# Side-chain requirements of a nanobody directed at TusA

The surface that this nanobody (VHH) covers on TusA, a sulfurtransferase from Alphaproteobacteria, consists mainly of strands and loops. Acidic side chains lie among leucines, glycines and a histidine, with the target's N-terminus close by.

Target sequence: MADLEVDALGLLCPLPVLRLRKRMAPLPSGATVVLLADDPAAQIDVPHFCAEGGHEFLGVEGHAYSLRKG

Starting nanobody sequence: EVQLVESGGGVVQPGGSLRLSCAASGFTFSNALLYWYRQAAGIERELIASISGKGFPFYVDSVKGRFTISRDNSENTMYLQMNSLRAEDTGLYYCAALERSYLGFRPGIKYWGQGTLVTVSS

Computed backbone of the complex, before any changes:
């Protein structure tokens, strides 16, 4: 089970990543986060966000994107 | 009381078709994230398809082009149309639903059905 679940279903770029960033900001390093998103752009945007923010992208299953905060 | 009830399973020859239904009650269906999972003997339950409240589908590669997930919010029912069935599609098919929290303040609640058996055999 992830430490945080961020529900961004129904939101379009750039909103899913903006919500993700805001919601995970107070988490400690090593925390796991799941983003729920159905915007097709999230497939590109979430790995990009992880790379730029120093987070580990753990993968995607369905509409759920998993990462570990760096 | 939340219920998810699958139906439409059965025995079919390779190349055949089946349509699964999942009738839902007891939660807000229209914005829920809905799923089909399957479990073959001796294997962990695997996600095969999902569909968001806005109707955006996801499929794993092994079913793309053969299976179609859909939803009818007026009937609180999700469907899985399975075409070109193969022996490896044999398994217990579960529907699941993630009821979203209002405005996303809490994690969603996931509910599971009991499963419907699909057997693809000559």
């Amino acid at each position: 089970m992830a430490d945080l679940e961020v529900d961004a279903l129904g939101l379009l770029c750039p909103l899913p990543v903006l919500r993700l960033r805001k919601r995970m900001a107070p988490l400690p390093s090593g925390a796991t986060v799941v983003l729920l998103a159905d915007d097709p752009a999230a497939q590109i945007d979430v790995p990009h966000f992880c790379a730029e923010g120093g987070h580990e992208f753990l993968g995607v299953e369905g509409h759920a994107y998993s990462l570990r905060k760096g | 009381e939340v219920q998810l009830v699958e139906s439409g399973g059965g025995v079919v020859q390779p190349g055949g078709s089946l349509r699964l239904s999942c009738a839902a009650s007891g939660f807000t269906f229209s914005n829920a994230l809905l799923y089909w999972y399957r479990q073959a003997a001796g294997i962990e339950r695997e996600l095969i398809a999902s569909i968001s409240g806005k109707g955006f589908p996801f499929y794993v590669d092994s079913v793309k082009g053969r299976f179609t997930i859909s939803r009818d919010n007026s009937e609180n029912t999700m469907y899985l149309q399975m075409n070109s069935l193969r022996a490896e599609d044999t398994g217990l098919y579960y529907c699941a639903a993630l009821e979203r929290s209002y405005l996303g303040f809490r994690p969603g609640i996931k509910y599971w059905g009991q499963g419907t058996l699909v057997t693809v055999s000559s």

Residues are numbered sequentially along each chain, not by an antibody scheme. At the outset, the binder's CDR2 meets target loop residues Gly10, Asp38, Gly62 and His63, while CDR3 reaches target Glu5, Asp7 and Leu9. All structures and binding effects described here are computed, and none has been measured. Each candidate carries one binder mutation and is compared with the parent sequence, the best design up to that point.

## 1. Phe58 to Trp

Predicted binding is much stronger when Phe58 in CDR2 becomes Trp, and the mutation is carried forward. Phenylalanine rests against target Gly62, whereas tryptophan also reaches target Glu61 in this model. Glycine leaves its backbone accessible, which plausibly suits a broad, flat ring.

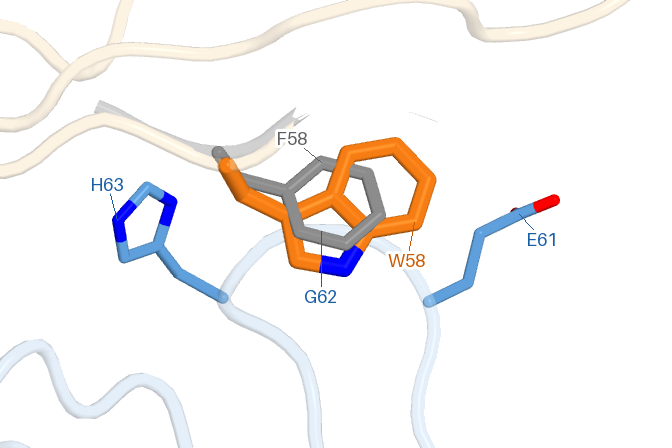
Phe58 to Trp, with the old side chain in gray, the new one in orange, and target Glu61, Gly62 and His63 in blue. Only one of the repeated predictions is pictured each time, with dashes for its possible hydrogen bonds; some don't hold up in repeat predictions, and the text doesn't count them.

## 2. Arg106 to Gly

Mutating Arg106 to Gly in CDR3 leaves predicted binding essentially unchanged, so the parent sequence stands. The arginine only grazes target Glu5 and glycine makes no lasting contact, suggesting that this side chain contributes little.

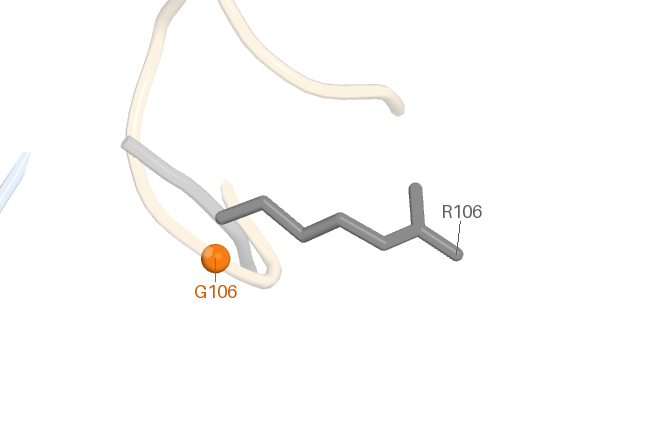
Arg106 to Gly, with no target residue near enough to draw.

## 3. Pro107 to Arg

Pro107 to Arg, also in CDR3, is expected to help and joins the parent sequence. Proline scarcely reaches target Glu5, but arginine lies against target Met1 and Glu5 and hydrogen-bonds to the backbone of target Ala2. Its length and donor groups appear to suit the N-terminal segment.

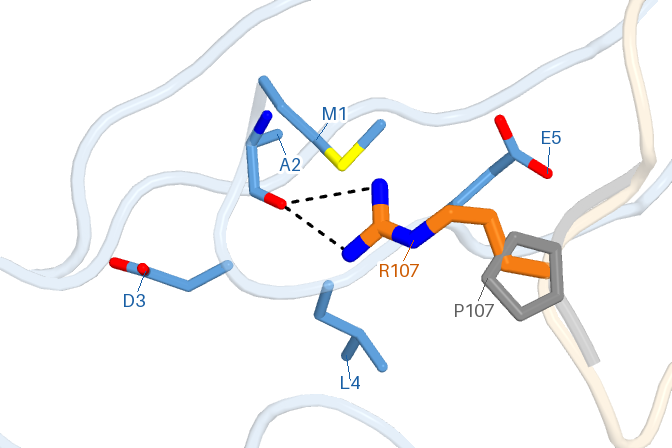
Pro107 to Arg beside target residues Met1 through Glu5.

## 4. Trp58 to Leu

The Trp58 to Leu candidate scores far below the parent sequence. Tryptophan covers target Gly62, but with leucine the nanobody cannot be placed reliably. A smaller, branched side chain may be a poor substitute for the flat ring.

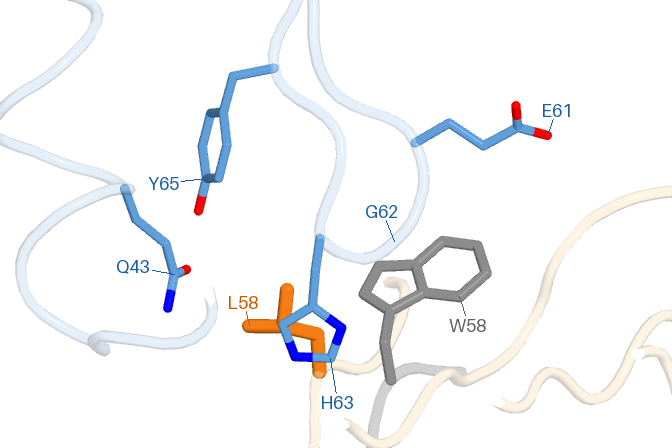
Trp58 to Leu near target Glu61, Gly62, His63 and Tyr65.

## 5. Arg100 to Lys

Predicted binding is much weaker after Arg100 to Lys in CDR3. Lysine keeps the hydrogen bond to the backbone of target Leu9, but loses both the packing on that residue and the salt bridge to target Asp7. Binder Gly108 also loses its hydrogen bond to target Glu5, and new contacts from binder Ser52 and Phe56 to target His63 and Pro40, respectively, do not compensate. Positive charge alone seems insufficient without arginine's planar, multi-donor tip.

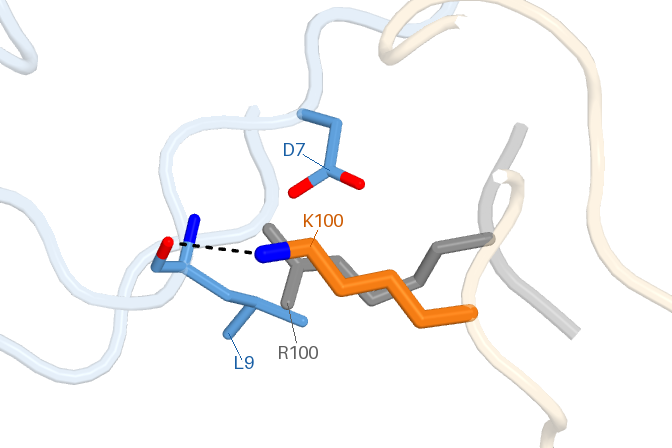
Arg100 to Lys with target Asp7 and Leu9.

## 6. Phe56 to Ile

Phe56 to Ile in CDR2 comes out ahead in the prediction and is retained. Both residues sit against target Asp38 and hydrogen-bond through their backbone to target His63, so the contacts do not explain the gain.

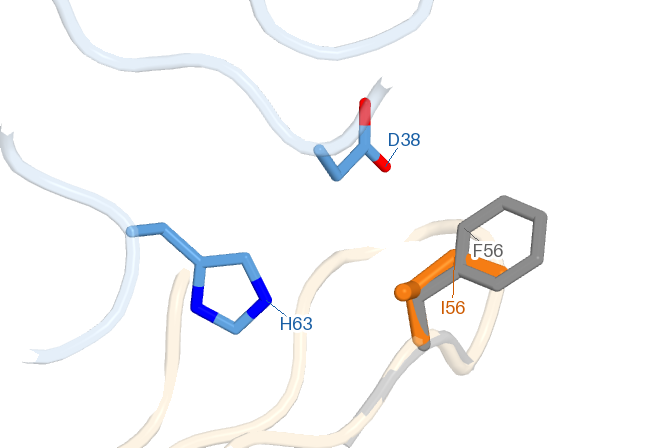
Phe56 to Ile beside target Asp38 and His63.

## 7. Ser52 to Ile

Changing Ser52 to Ile in CDR2 is expected to hurt severely. Serine fits against target Asp38 and hydrogen-bonds to it, while the mutant yields no dependable model of the complex. Isoleucine removes the hydroxyl and adds nonpolar bulk beside a carboxylate, and either change could be responsible.

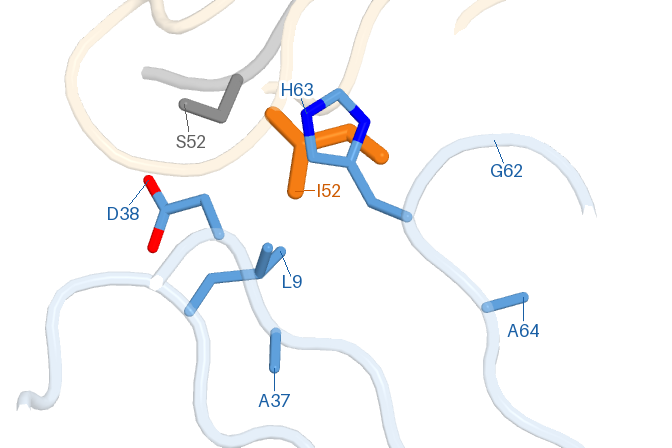
Ser52 to Ile, laid onto the earlier design's pose, near target Leu9, Asp38 and His63.

## 8. Trp58 to Tyr

With Trp58 mutated to Tyr, predicted binding is reduced. Tyrosine still rests on target Gly62, so an aromatic ring seems enough to preserve the arrangement, although a single ring probably covers the loop less fully than tryptophan's two.

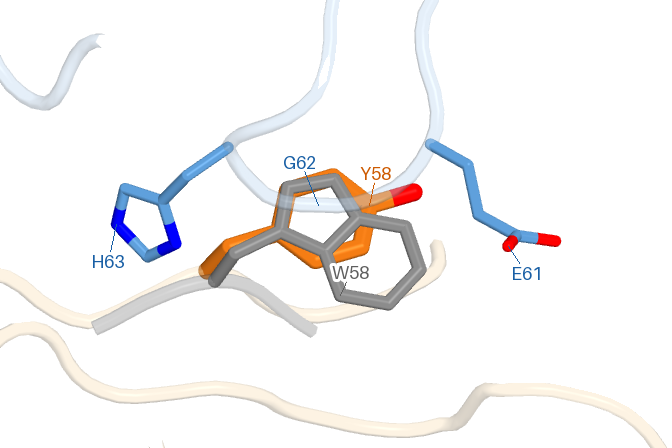
Trp58 to Tyr against target Glu61, Gly62 and His63.

## 9. Leu98 to Trp

Leu98 to Trp in CDR3 falls far behind in the prediction. Leucine only brushes target Leu36, and with tryptophan the binding orientation becomes uncertain. A light contact need not mean that there is room for a large ring.

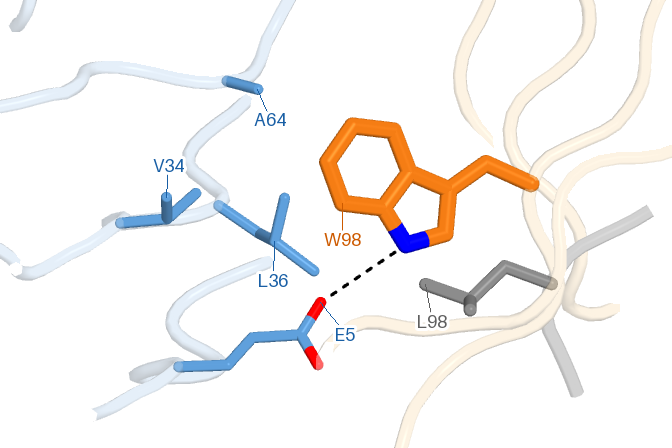
Leu98 to Trp among target Glu5, Val34, Leu36 and Ala64.

## 10. Gly108 to Ser

Gly108 to Ser in CDR3 scores below the parent sequence. The backbone hydrogen bond to target Glu5 survives, and the new hydroxyl bonds to the same residue. These contacts do not account for the loss, but the loop may depend on glycine's small size or conformational freedom.

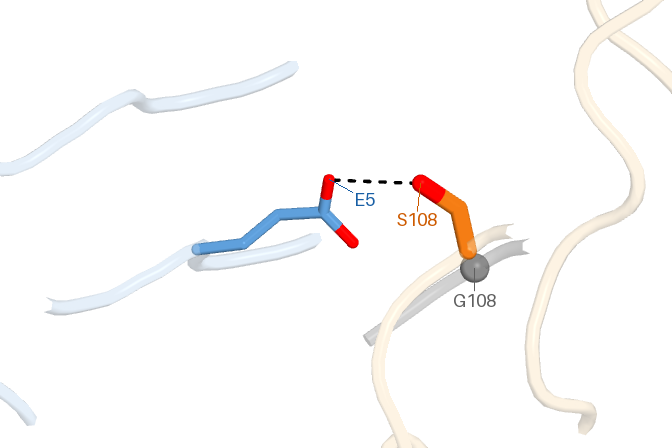
Gly108 to Ser next to target Glu5.

## 11. Arg100 to Phe

Predicted binding is greatly reduced by Arg100 to Phe. The ring touches target Asp7, Leu9 and Leu36, but cannot reproduce arginine's salt bridge to Asp7 or its hydrogen bond to the Leu9 backbone. Binder Gly108 again loses its bond to target Glu5. Nonpolar packing appears unable to replace these polar interactions.

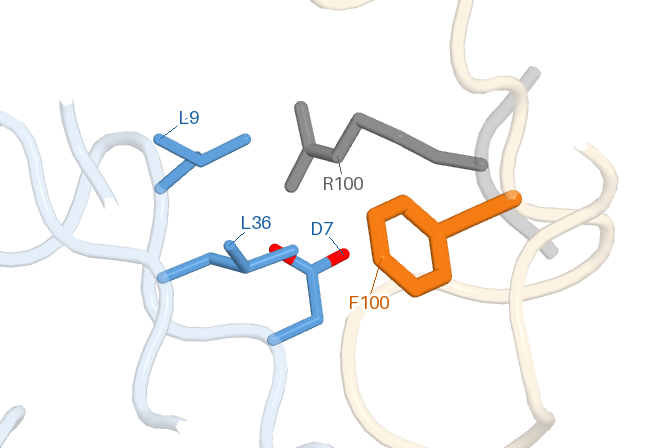
Arg100 to Phe with target Asp7, Leu9 and Leu36.

## 12. Trp58 to Leu

Trp58 to Leu, now in a parent sequence containing Ile56, again gives much weaker predicted binding. With the ring over target Gly62 removed, no trustworthy placement emerges. The preference for tryptophan thus holds with either Phe or Ile at binder position 56.

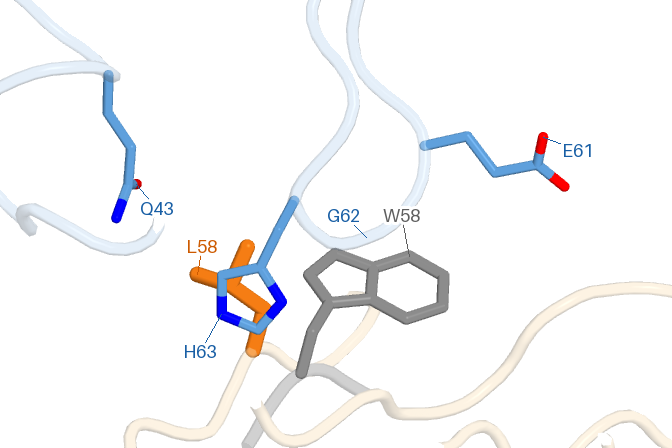
Trp58 to Leu near target Gln43, Glu61, Gly62 and His63.

## 13. Arg107 to Ser

Arg107 to Ser scores about level with the parent sequence, which keeps arginine. Serine gives up the contacts with target Met1 and Ala2 and hydrogen-bonds to target Glu5 through both backbone and side chain. Binder Gly108 loses its bond to that glutamate, but binder Phe105 gains a backbone-to-backbone bond with it and leans on target Leu4, while binder Arg106 meets target Met1. CDR3 seems to have a comparable alternative grip on this segment.

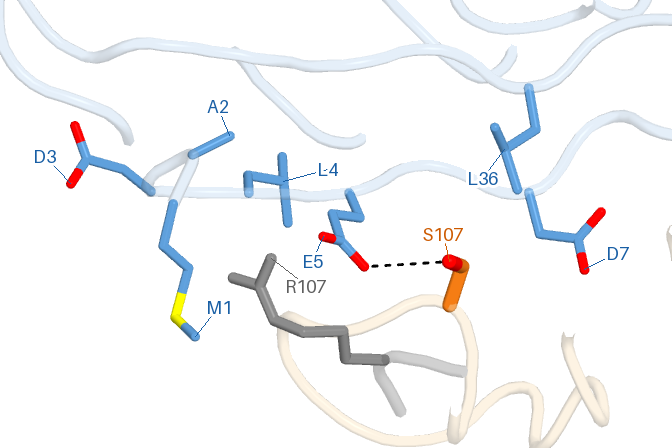
Arg107 to Ser alongside target Met1 through Glu5, Asp7 and Leu36.

## 14. Gly108 to Arg

Mutating Gly108 to Arg is expected to hurt considerably. Arginine lies against target Glu5 and forms a salt bridge with it, but the backbone hydrogen bond disappears, and binder Arg107 loses its hold on target Ala2 and Glu5. The bulky side chain probably disturbs the loop at a cost that the charge pair cannot repay.

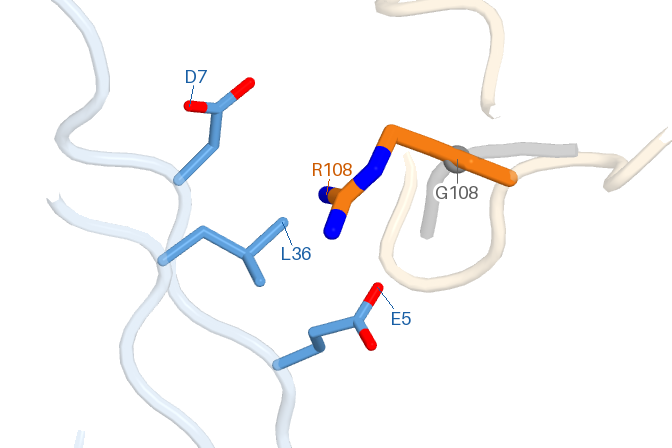
Gly108 to Arg near target Glu5, Asp7 and Leu36.

## 15. Ser52 to Asn

The Ser52 to Asn candidate comes out far behind in the prediction. Asparagine could in principle replace serine's hydrogen bond to target Asp38, yet the complex cannot be modelled with confidence. Since polar and nonpolar replacements both fare poorly, small size is probably important here.

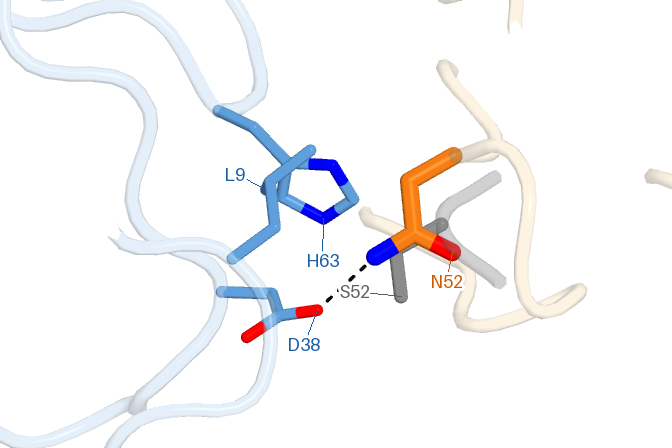
Ser52 to Asn with target Leu9, Asp38 and His63.

## 16. Ile56 to Arg

Predicted binding is far weaker when Ile56 becomes Arg. Arginine keeps the packing on target Asp38 and the backbone bond to target His63, and adds a salt bridge to the aspartate. Elsewhere, binder Arg107 no longer rests on target Glu5. That loss, or the cost of desolvating and ordering a long charged side chain, may outweigh the new bridge.

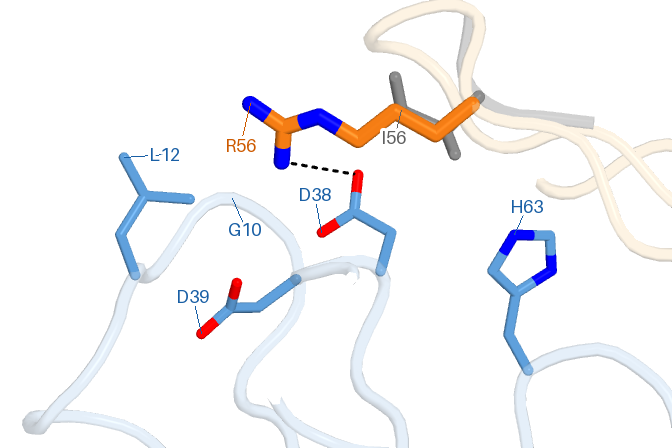
Ile56 to Arg near target Gly10, Leu12, Asp38, Asp39 and His63.

## 17. Leu98 to Met

Leu98 to Met scores far below the parent sequence. Methionine makes fuller contact with target Leu36 than leucine does, so the contacts leave the decline unexplained. Together with the tryptophan result, it suggests that leucine's shape matters, perhaps in supporting CDR3.

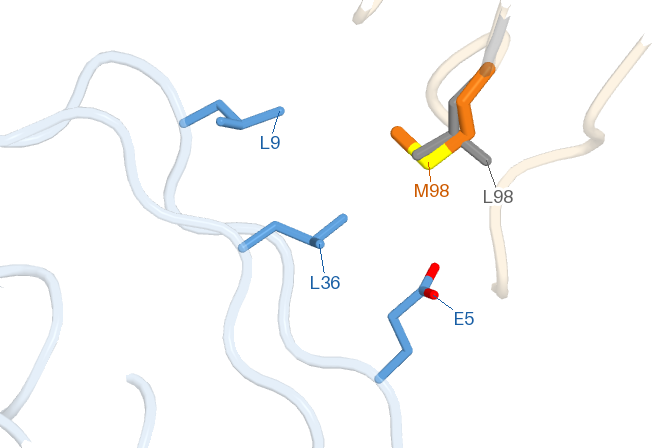
Leu98 to Met beside target Glu5, Leu9 and Leu36.

## What the predictions favor at this surface

The best design combines Phe56 to Ile, Phe58 to Trp and Pro107 to Arg. Its predicted binding is much stronger than that of the starting nanobody, and its interface is modelled with confidence.

Final nanobody sequence: EVQLVESGGGVVQPGGSLRLSCAASGFTFSNALLYWYRQAAGIERELIASISGKGIPWYVDSVKGRFTISRDNSENTMYLQMNSLRAEDTGLYYCAALERSYLGFRRGIKYWGQGTLVTVSS

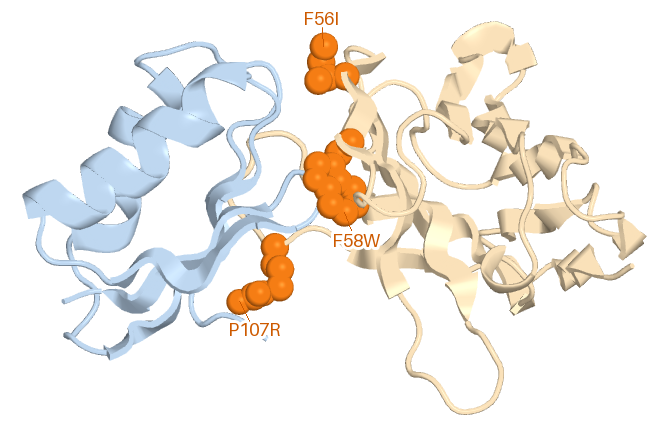
The final complex, with the target in pale blue, the binder in pale orange, and side chains that differ from the start as orange spheres.

Several modelled contacts come from positions that are never varied, so their preferences remain open. Binder Leu33 touches target Leu9 and His63, binder Leu47 meets target Glu61, and binder Lys54 lies on target Gly10. Hydrogen bonds join binder Ser50 to target His63 and the backbone of binder Gly104 to target Arg23.

In CDR2, the predictions favor a large aromatic residue at position 58 over target Gly62, a small hydrogen-bonding serine at 52 against target Asp38, and isoleucine over phenylalanine or arginine at 56. In CDR3, they favor arginine at 100 to engage target Asp7 and Leu9, glycine at 108 for its backbone bond to target Glu5, and leucine at 98. Position 107 accepts arginine or serine, and the side chain at 106 appears dispensable.

The predictions disfavor removing the ring at binder position 58, replacing the arginine at 100, enlarging 52 or 108, and reshaping 98. Despite the acidity of this surface, they also disfavor arginine at 56 and 108, where a new salt bridge accompanies much weaker predicted binding.